The target is an HxlR family transcriptional regulator from Actinomycetes.

Target sequence: MTVGVPDSDRPRLGERDVFDKECPAHAILGKVTSRWGVLILAALLDGSMRYHVLRDRIGSISEKMLSQNLRTFTDYGLVERTVEPTVPPQVSYALTPIGHEAAEKLHGLLEWVSTRAEEIETFRLTNSPA

Starting minibinder sequence: SQFSLYTILLVQAILIRVFVESGGAPEEVRELARRFAEAVERVIAYRHEGDEEGVRRAEREADRLLDEVDEAKFEMLDAQQ

This is the structural model for those sequences.
Amino acid sequence: MTVGVPDSDRPRLGERDVFDKECPAHAILGKVTSRWGVLILAALLDGSMRYHVLRDRIGSISEKMLSQNLRTFTDYGLVERTVEPTVPPQVSYALTPIGHEAAEKLHGLLEWVSTRAEEIETFRLTNSPA
Amino acid sequence: SQFSLYTILLVQAILIRVFVESGGAPEEVRELARRFAEAVERVIAYRHEGDEEGVRRAEREADRLLDEVDEAKFEMLDAQQ
């Protein structure tokens, strides 16, 4: 016991410290709030999408970043990857129920910033030292 | 469903700062985050001044730095597994 957490005081199951870099919730938060992660999850609120449809909806995202994020979210159970048995096979991505919850929160953050940004900037400019 | 680059830069400036300040971030990641934050501040300043060319230039720099910070953050998180 070297970091100040006694064994008898360990957090209950389900308690997380997102500010502790060693905590799994920290990694989840970091990945979900990444530049592309936010946009991918928000875009999938519109429903299941083929890979290329999702890429085009987001725009500007590289194949590497899209594939990496989708793999991460699939591994986390936030996104479900489905292969349709066509010729050639078609891959689609959709939010799971838990993924939908996360995506709604992230979309809300984006929308809140979009609508309040000018008000926040006005406060910063009028309260900043000259 | 479509958000401007400016909105994304503001959201990411906040999220990256909070995340990196969680402690233990390598100095390289902290330096990239600081440079990104400074680029976003330049965007804000040029917008206040009404300097459209300055805004476009600062936004391109902030966008580039954002990709660098984001990639470094992913690498940091993967290394902490």

Every structure and binding outcome described here is computed, and none has been measured.

The first mutant, Val18Ile in helix 1 of the binder, is predicted to be harmless but no help. Val18 only grazes the target's Phe19, which sits in a loop, and isoleucine has the extra carbon to pack against the ring. The added contact apparently counts for little, and the starting design remains the baseline.

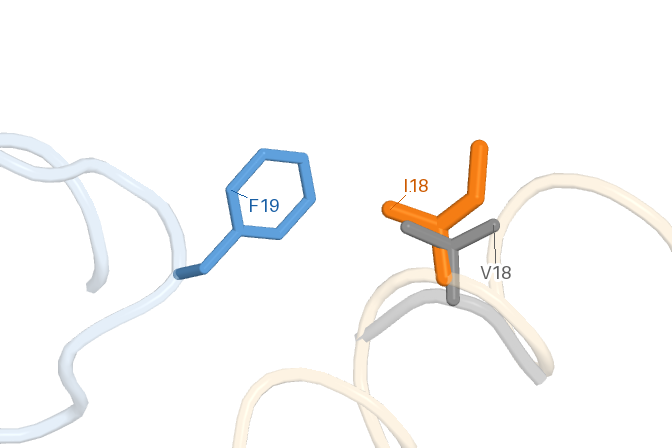
Val18Ile beside the target's Phe19, with the old side chain in gray, the new one in orange and the target's residues in blue. Throughout, dashed lines are the polar contacts of just the one model drawn; a bond that most other predictions lack is treated as absent in the text.

Phe3Met, in the loop at the binder's N-terminus, is predicted to bind worse. The phenylalanine lies against His107, Leu110, Glu111 and Ser114, along one face of a target helix. Methionine keeps Leu110 and reaches the target's Leu39 but lets go of the rest, and the binder's Thr7 loses its packing on Val113 and Ser114 as well. A thin, flexible chain seems unable to cover this patch as a flat ring does, so Phe3 stays.

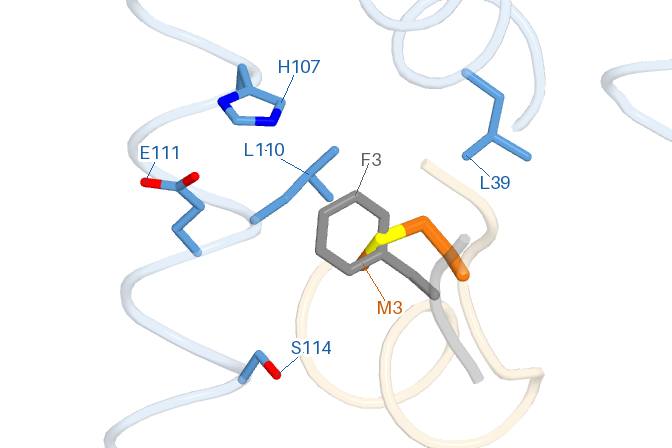
Phe3Met with the target's Leu39, His107, Leu110, Glu111 and Ser114.

The calculation strongly disfavors Leu66Tyr with Asp67Tyr, in helix 3. Both original residues serve the target's Arg35: Leu66 packs against it and Asp67 forms a salt bridge with it. The mutant cannot be placed reliably on the target, so there are no new contacts to read. Removing a negative charge and crowding two rings around the arginine could both contribute, and the pair is dropped without our knowing which substitution matters more.

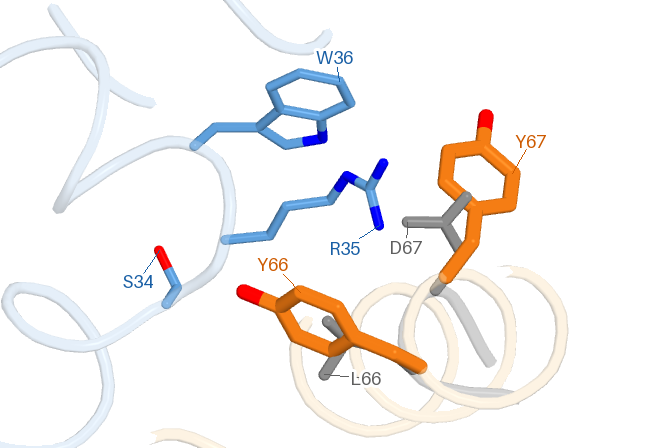
Leu66Tyr and Asp67Tyr near the target's Ser34, Arg35 and Trp36.

Lys73Thr, further along helix 3, makes no real difference to predicted binding. The lysine donates a hydrogen bond to the backbone of the target's Gly30, whereas the short threonine makes no lasting contact. The binder's Asp70 also loses its hold on Ser34 and Arg35. In helix 1, however, Ile8 and Gln12 gain contacts with Arg35, and the binder's Phe19 meets the target's Leu29. The gains may offset the losses, and the baseline keeps its lysine.

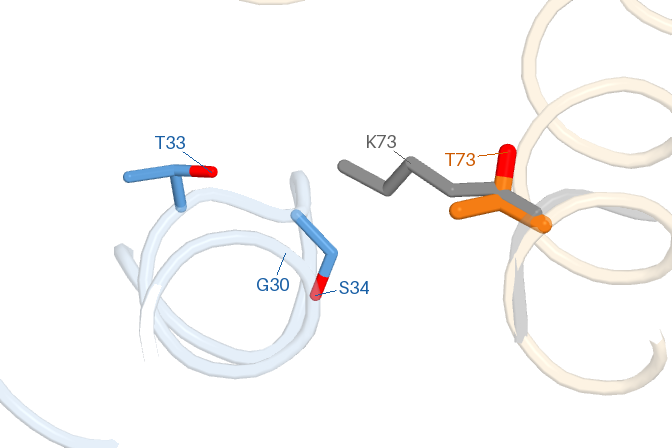
Lys73Thr with the target's Gly30, Thr33 and Ser34.

Ala45Arg, in helix 2, is predicted to be helpful and becomes the new baseline. Neither the alanine nor the arginine has a steady contact with the target, so the interface does not explain the gain. An effect on the binder's own helix or surface charge is possible, but that is conjecture.

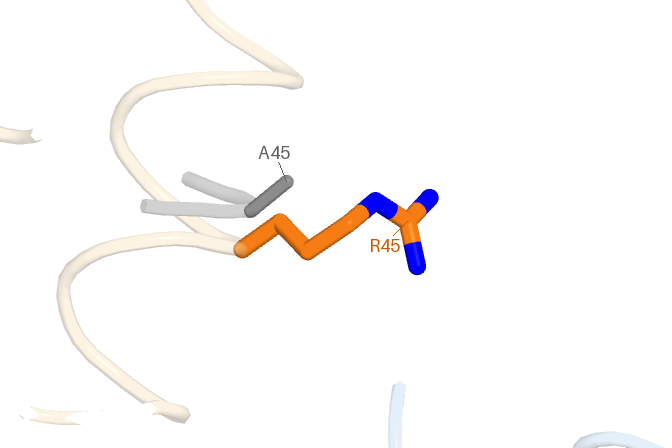
Ala45Arg, with no target residue close enough to be drawn.

On this background, Ile8Val in helix 1 is neither favored nor disfavored. Both side chains pack on the target's Leu39. Valine is a carbon shorter but still branched and nonpolar, which seems to be enough for this contact. Ile8 is retained.

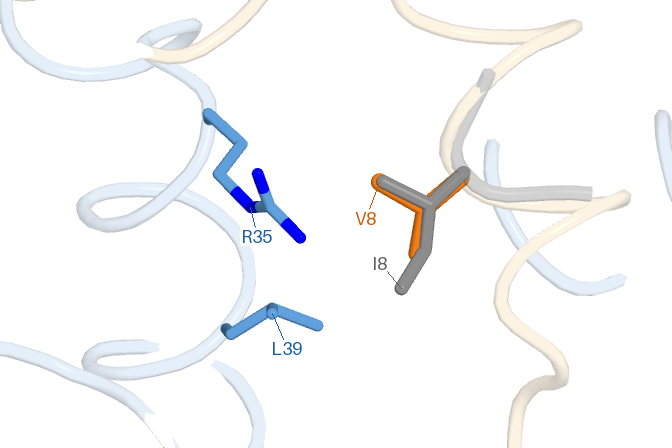
Ile8Val with the target's Arg35 and Leu39.

Phe3Trp is predicted to bind far better. Tryptophan keeps the phenylalanine's contacts with the target's His107, Leu110, Glu111 and Ser114 and extends to Leu39. Elsewhere, the backbone of the binder's Asp63 gains a hydrogen bond to the target's Arg35. Methionine also reached Leu39, but at the expense of most of the helix face, so the likely advantage of the indole is that it is broad enough to cover both. Trp3 joins Arg45 in the baseline.

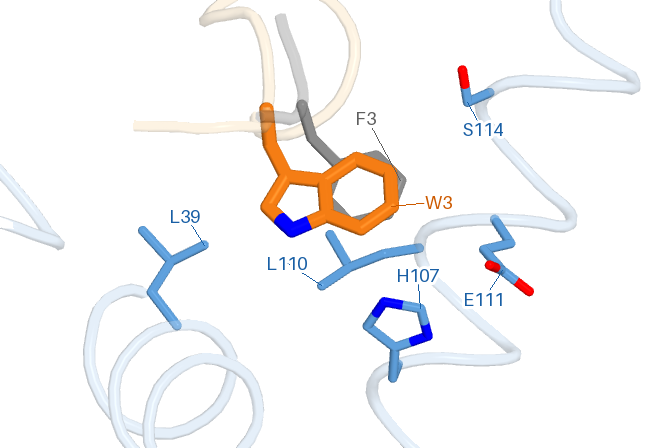
Phe3Trp with the target's Leu39, His107, Leu110, Glu111 and Ser114.

Thr7Val, in helix 1, comes out as neutral in the calculation. The substitution replaces a hydroxyl with a methyl group while preserving the shape, and either residue packs on the target's Ser114. The hydroxyl thus appears dispensable, but removing it brings no clear gain, and the baseline is unchanged.

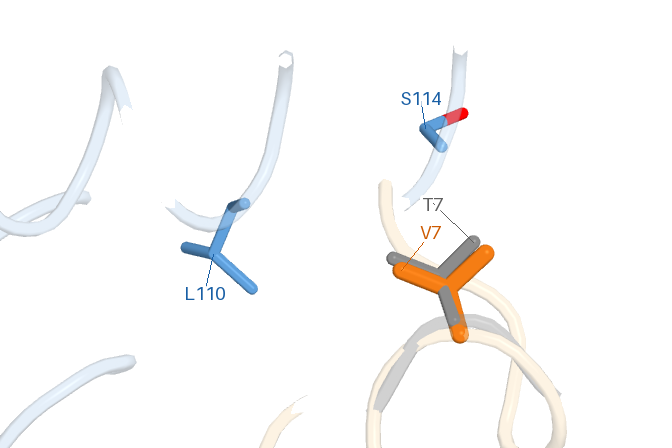
Thr7Val with the target's Leu110 and Ser114.

Combining Tyr6Gln in helix 1 with Ile44Lys in helix 2 is predicted to be very harmful. Tyr6 both packs on the target's Glu121 and hydrogen bonds to it, and glutamine does neither. Ile44 rests on Glu121, Arg124 and Leu125, while lysine gives up that packing and brings a positive charge close to Arg124. The binder's Leu10 and Val11 also lose contacts with the target's Val113, Ala117 and Leu109. New contacts from the binder's Trp3, Asp67 and Phe74 do not make up for this. Lost packing and charge repulsion are both plausible causes, and the two substitutions, which cannot be separated here, are discarded.

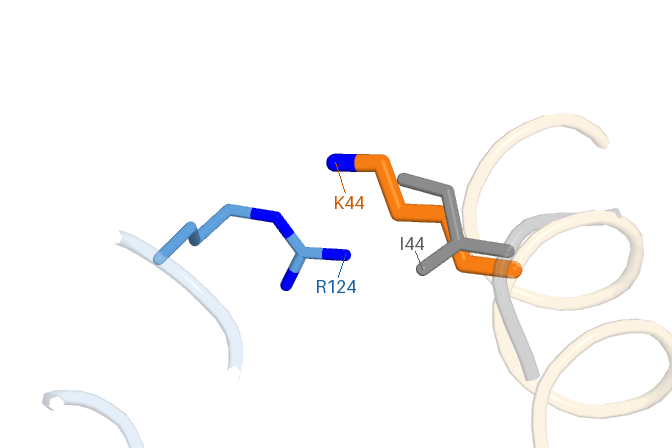
Ile44Lys beside the target's Arg124, with the old binder laid onto the new pose.

Trp3Tyr is disfavored by the calculation. Tyrosine hydrogen bonds to the target's His107 and Glu111 and still packs on Leu110, but it loses Leu39 and Ser114. The binder's Phe74 picks up Asn69 at the other end of the interface. Hydrogen bonds near the surface must compete with water, and here they seem a poor exchange for the broad packing of the indole. Trp3 stays.

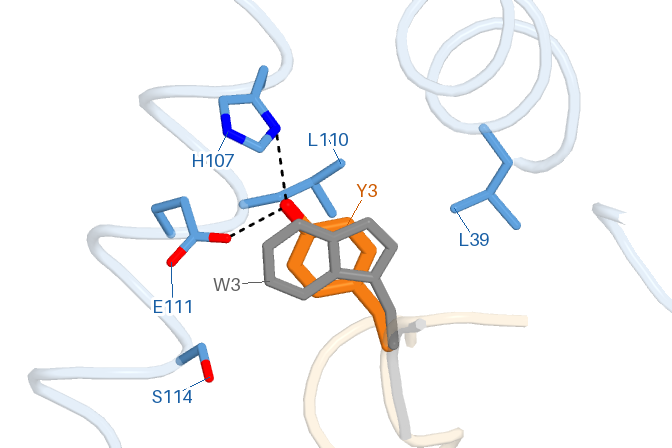
Trp3Tyr with the target's Leu39, His107, Leu110, Glu111 and Ser114.

The mutant carrying Ile14Val in helix 1 and Gln80Ser at the end of helix 3 is predicted to bind much worse. Ile14 only brushes the target's Trp112 and Val113, and Gln80 is similarly marginal against Lys21 and His26. Neither shorter replacement keeps a steady contact. Such small losses do not readily account for so large an effect, and it cannot be assigned to either substitution. Neither is kept.

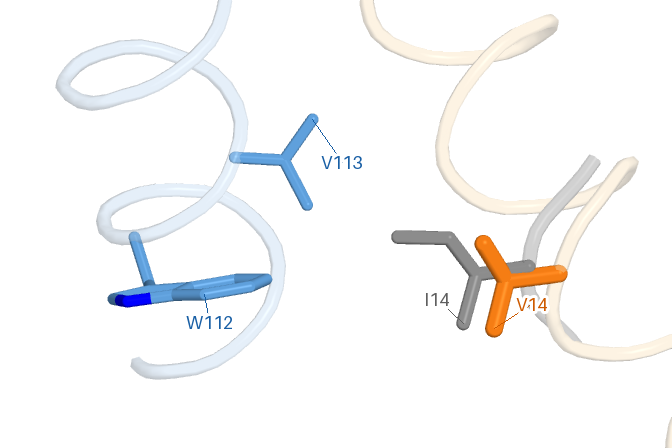
Ile14Val with the target's Trp112 and Val113.

Arg47Val, in helix 2, is also strongly disfavored. Arg47 forms a salt bridge with the target's Glu121, which valine has neither the charge nor the length to replace. The binder's Tyr6 loses its hydrogen bond and packing with the same glutamate, and Leu10 comes away from Ala117. This suggests that the arginine helps organize the surrounding contacts, perhaps by holding Glu121 where the tyrosine can meet it. The baseline keeps Arg47.

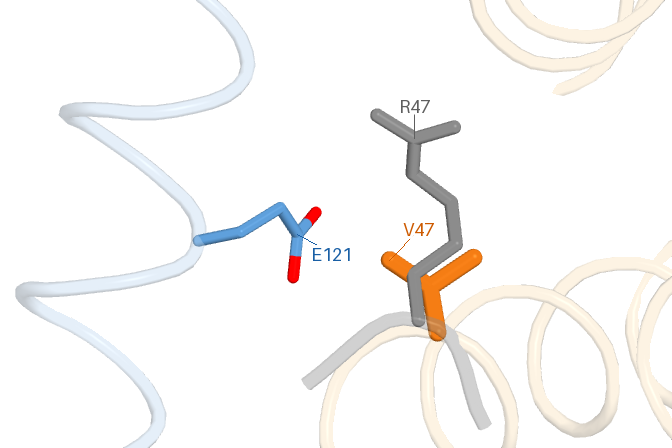
Arg47Val with the target's Glu121.

Although it preserves the charge, Lys73Arg is predicted to be harmful. In the current baseline the lysine hydrogen bonds to the backbone of the target's Gly30 and packs on Ser34, while arginine only skims Gly30, Thr33 and Ser34. The missing hydrogen bond is unlikely to be the whole explanation, since threonine lost it without penalty in the starting design. The bulkier guanidinium group may fit poorly against this stretch of backbone. Lys73 is retained.

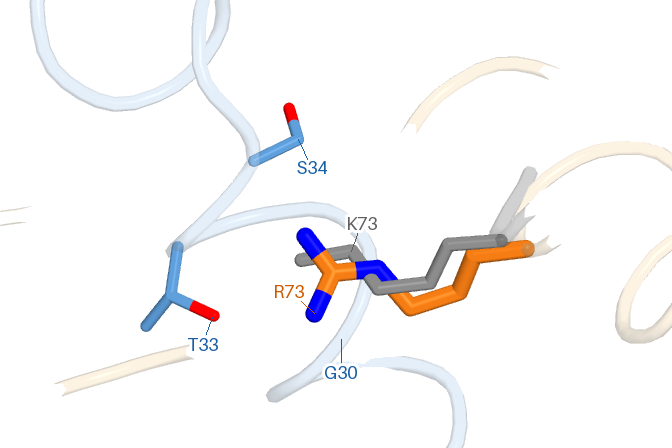
Lys73Arg with the target's Gly30, Thr33 and Ser34.

Thr7Val together with Phe74Met, in helix 3, is favored by the calculation, and both enter the baseline. Val7 packs on the target's Ser114 just as threonine does. Met74 keeps the phenylalanine's contacts with Lys31 and Ser34 and gives up Gln68. Because Thr7Val alone was neutral on the same background, the gain probably comes from the methionine or from the combination. No new contact explains it, though a flexible side chain may settle more easily than a rigid ring against these polar residues.

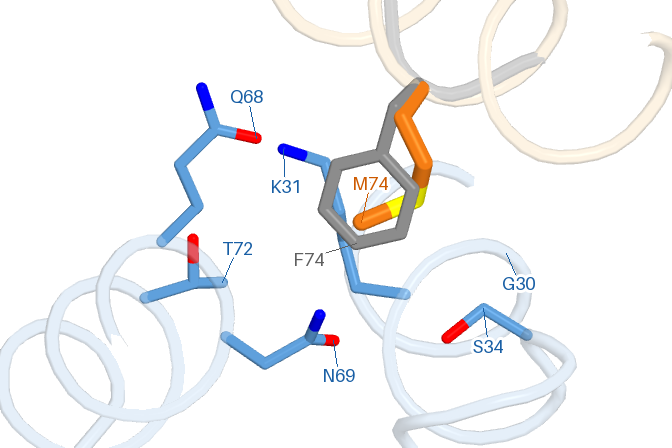
Phe74Met with the target's Gly30, Lys31, Ser34, Gln68, Asn69 and Thr72.

Glu71Ala, in helix 3, is predicted to be harmless, with no gain either. The glutamate formed a salt bridge with the target's Lys64 in the starting model, but it has no steady partner in the current baseline, and neither does alanine. The binder's Phe19 and Lys73 gain packing on Leu29 and Gly30 respectively, to no evident benefit. The charge appears optional, and the baseline stays as it is.

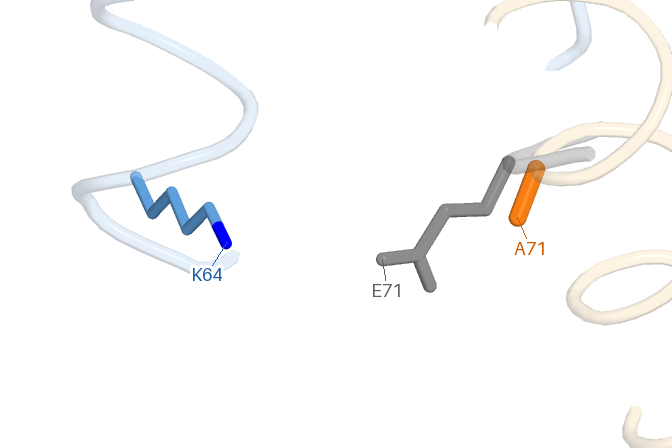
Glu71Ala with the target's Lys64.

Leu10Tyr in helix 1, paired with Gln81Asn at the C-terminus, leaves predicted binding about where it was. Tyrosine keeps the leucine's packing on the target's Val113 and Ala117 and reaches on to pack against and hydrogen bond with Glu121. The binder's Tyr6 loses those same interactions, so one tyrosine effectively replaces the other. Asn81 lacks the hydrogen bond that Gln81 makes to the target's Tyr76. Meanwhile the binder's Val7 gains Val113, Ile44 loses Arg124, and Arg45 comes close to that like-charged residue. The changes may simply cancel, and the pair is not adopted.

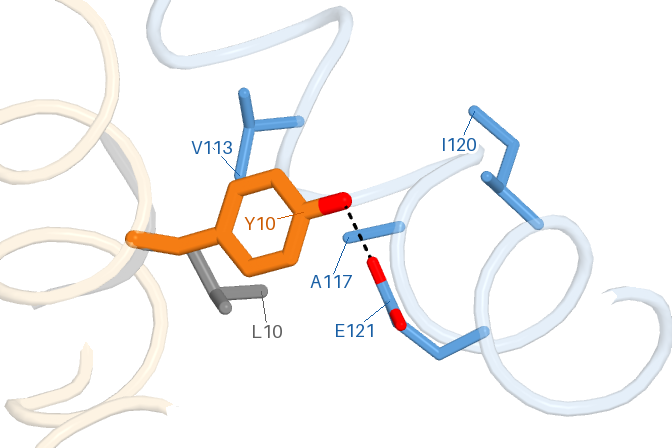
Leu10Tyr with the target's Val113, Ala117, Ile120 and Glu121.

The best design of the run carries Phe3Trp, Thr7Val, Ala45Arg and Phe74Met. It is predicted to bind far better than the starting design, with a confidently modelled interface.

Final sequence: SQWSLYVILLVQAILIRVFVESGGAPEEVRELARRFAEAVERVIRYRHEGDEEGVRRAEREADRLLDEVDEAKMEMLDAQQ

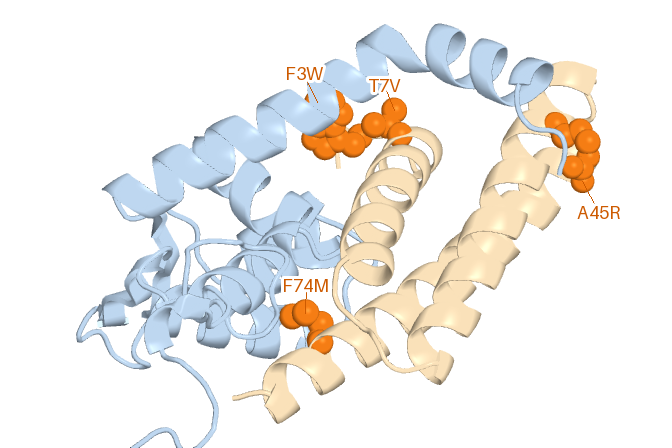
The final complex, with the target in pale blue, the binder in pale orange and the side chains that differ from the start as orange spheres.

For this target, the predictions favor a large aromatic side chain at binder position 3, lying across the target's His107, Leu110 and Glu111. Tryptophan is the best of those tried, and methionine and tyrosine are both steps backward. Helix 1 continues with a mostly nonpolar face, in which Val7, Ile8, Leu10, Val11 and Leu15 cover the target's Leu39 and the helix from Leu109 to Ala117. Conservative substitutions at positions 7, 8 and 18 change little on their own.

Around the target's Glu121 and Arg124, the predictions favor complementary charges supported by packing: Arg47 and a hydrogen-bonding tyrosine for the glutamate, Glu41 for the arginine, and Ile44 resting on both. The target's Arg35 is met by the binder's Asp63, Asp67 and Asp70, with Leu66 alongside. Further along helix 3, lysine is preferred to arginine at 73, methionine appears to suit 74, and Asp78 pairs with the target's Lys31. Arg45 is favored too, for reasons the contacts do not reveal.

The clearest thing to avoid is losing the salt bridge from Arg47. The calculation also warns against tyrosines at 66 and 67, glutamine at 6 with lysine at 44, and shortening 14 and 80 together, although each of these is known only as a pair.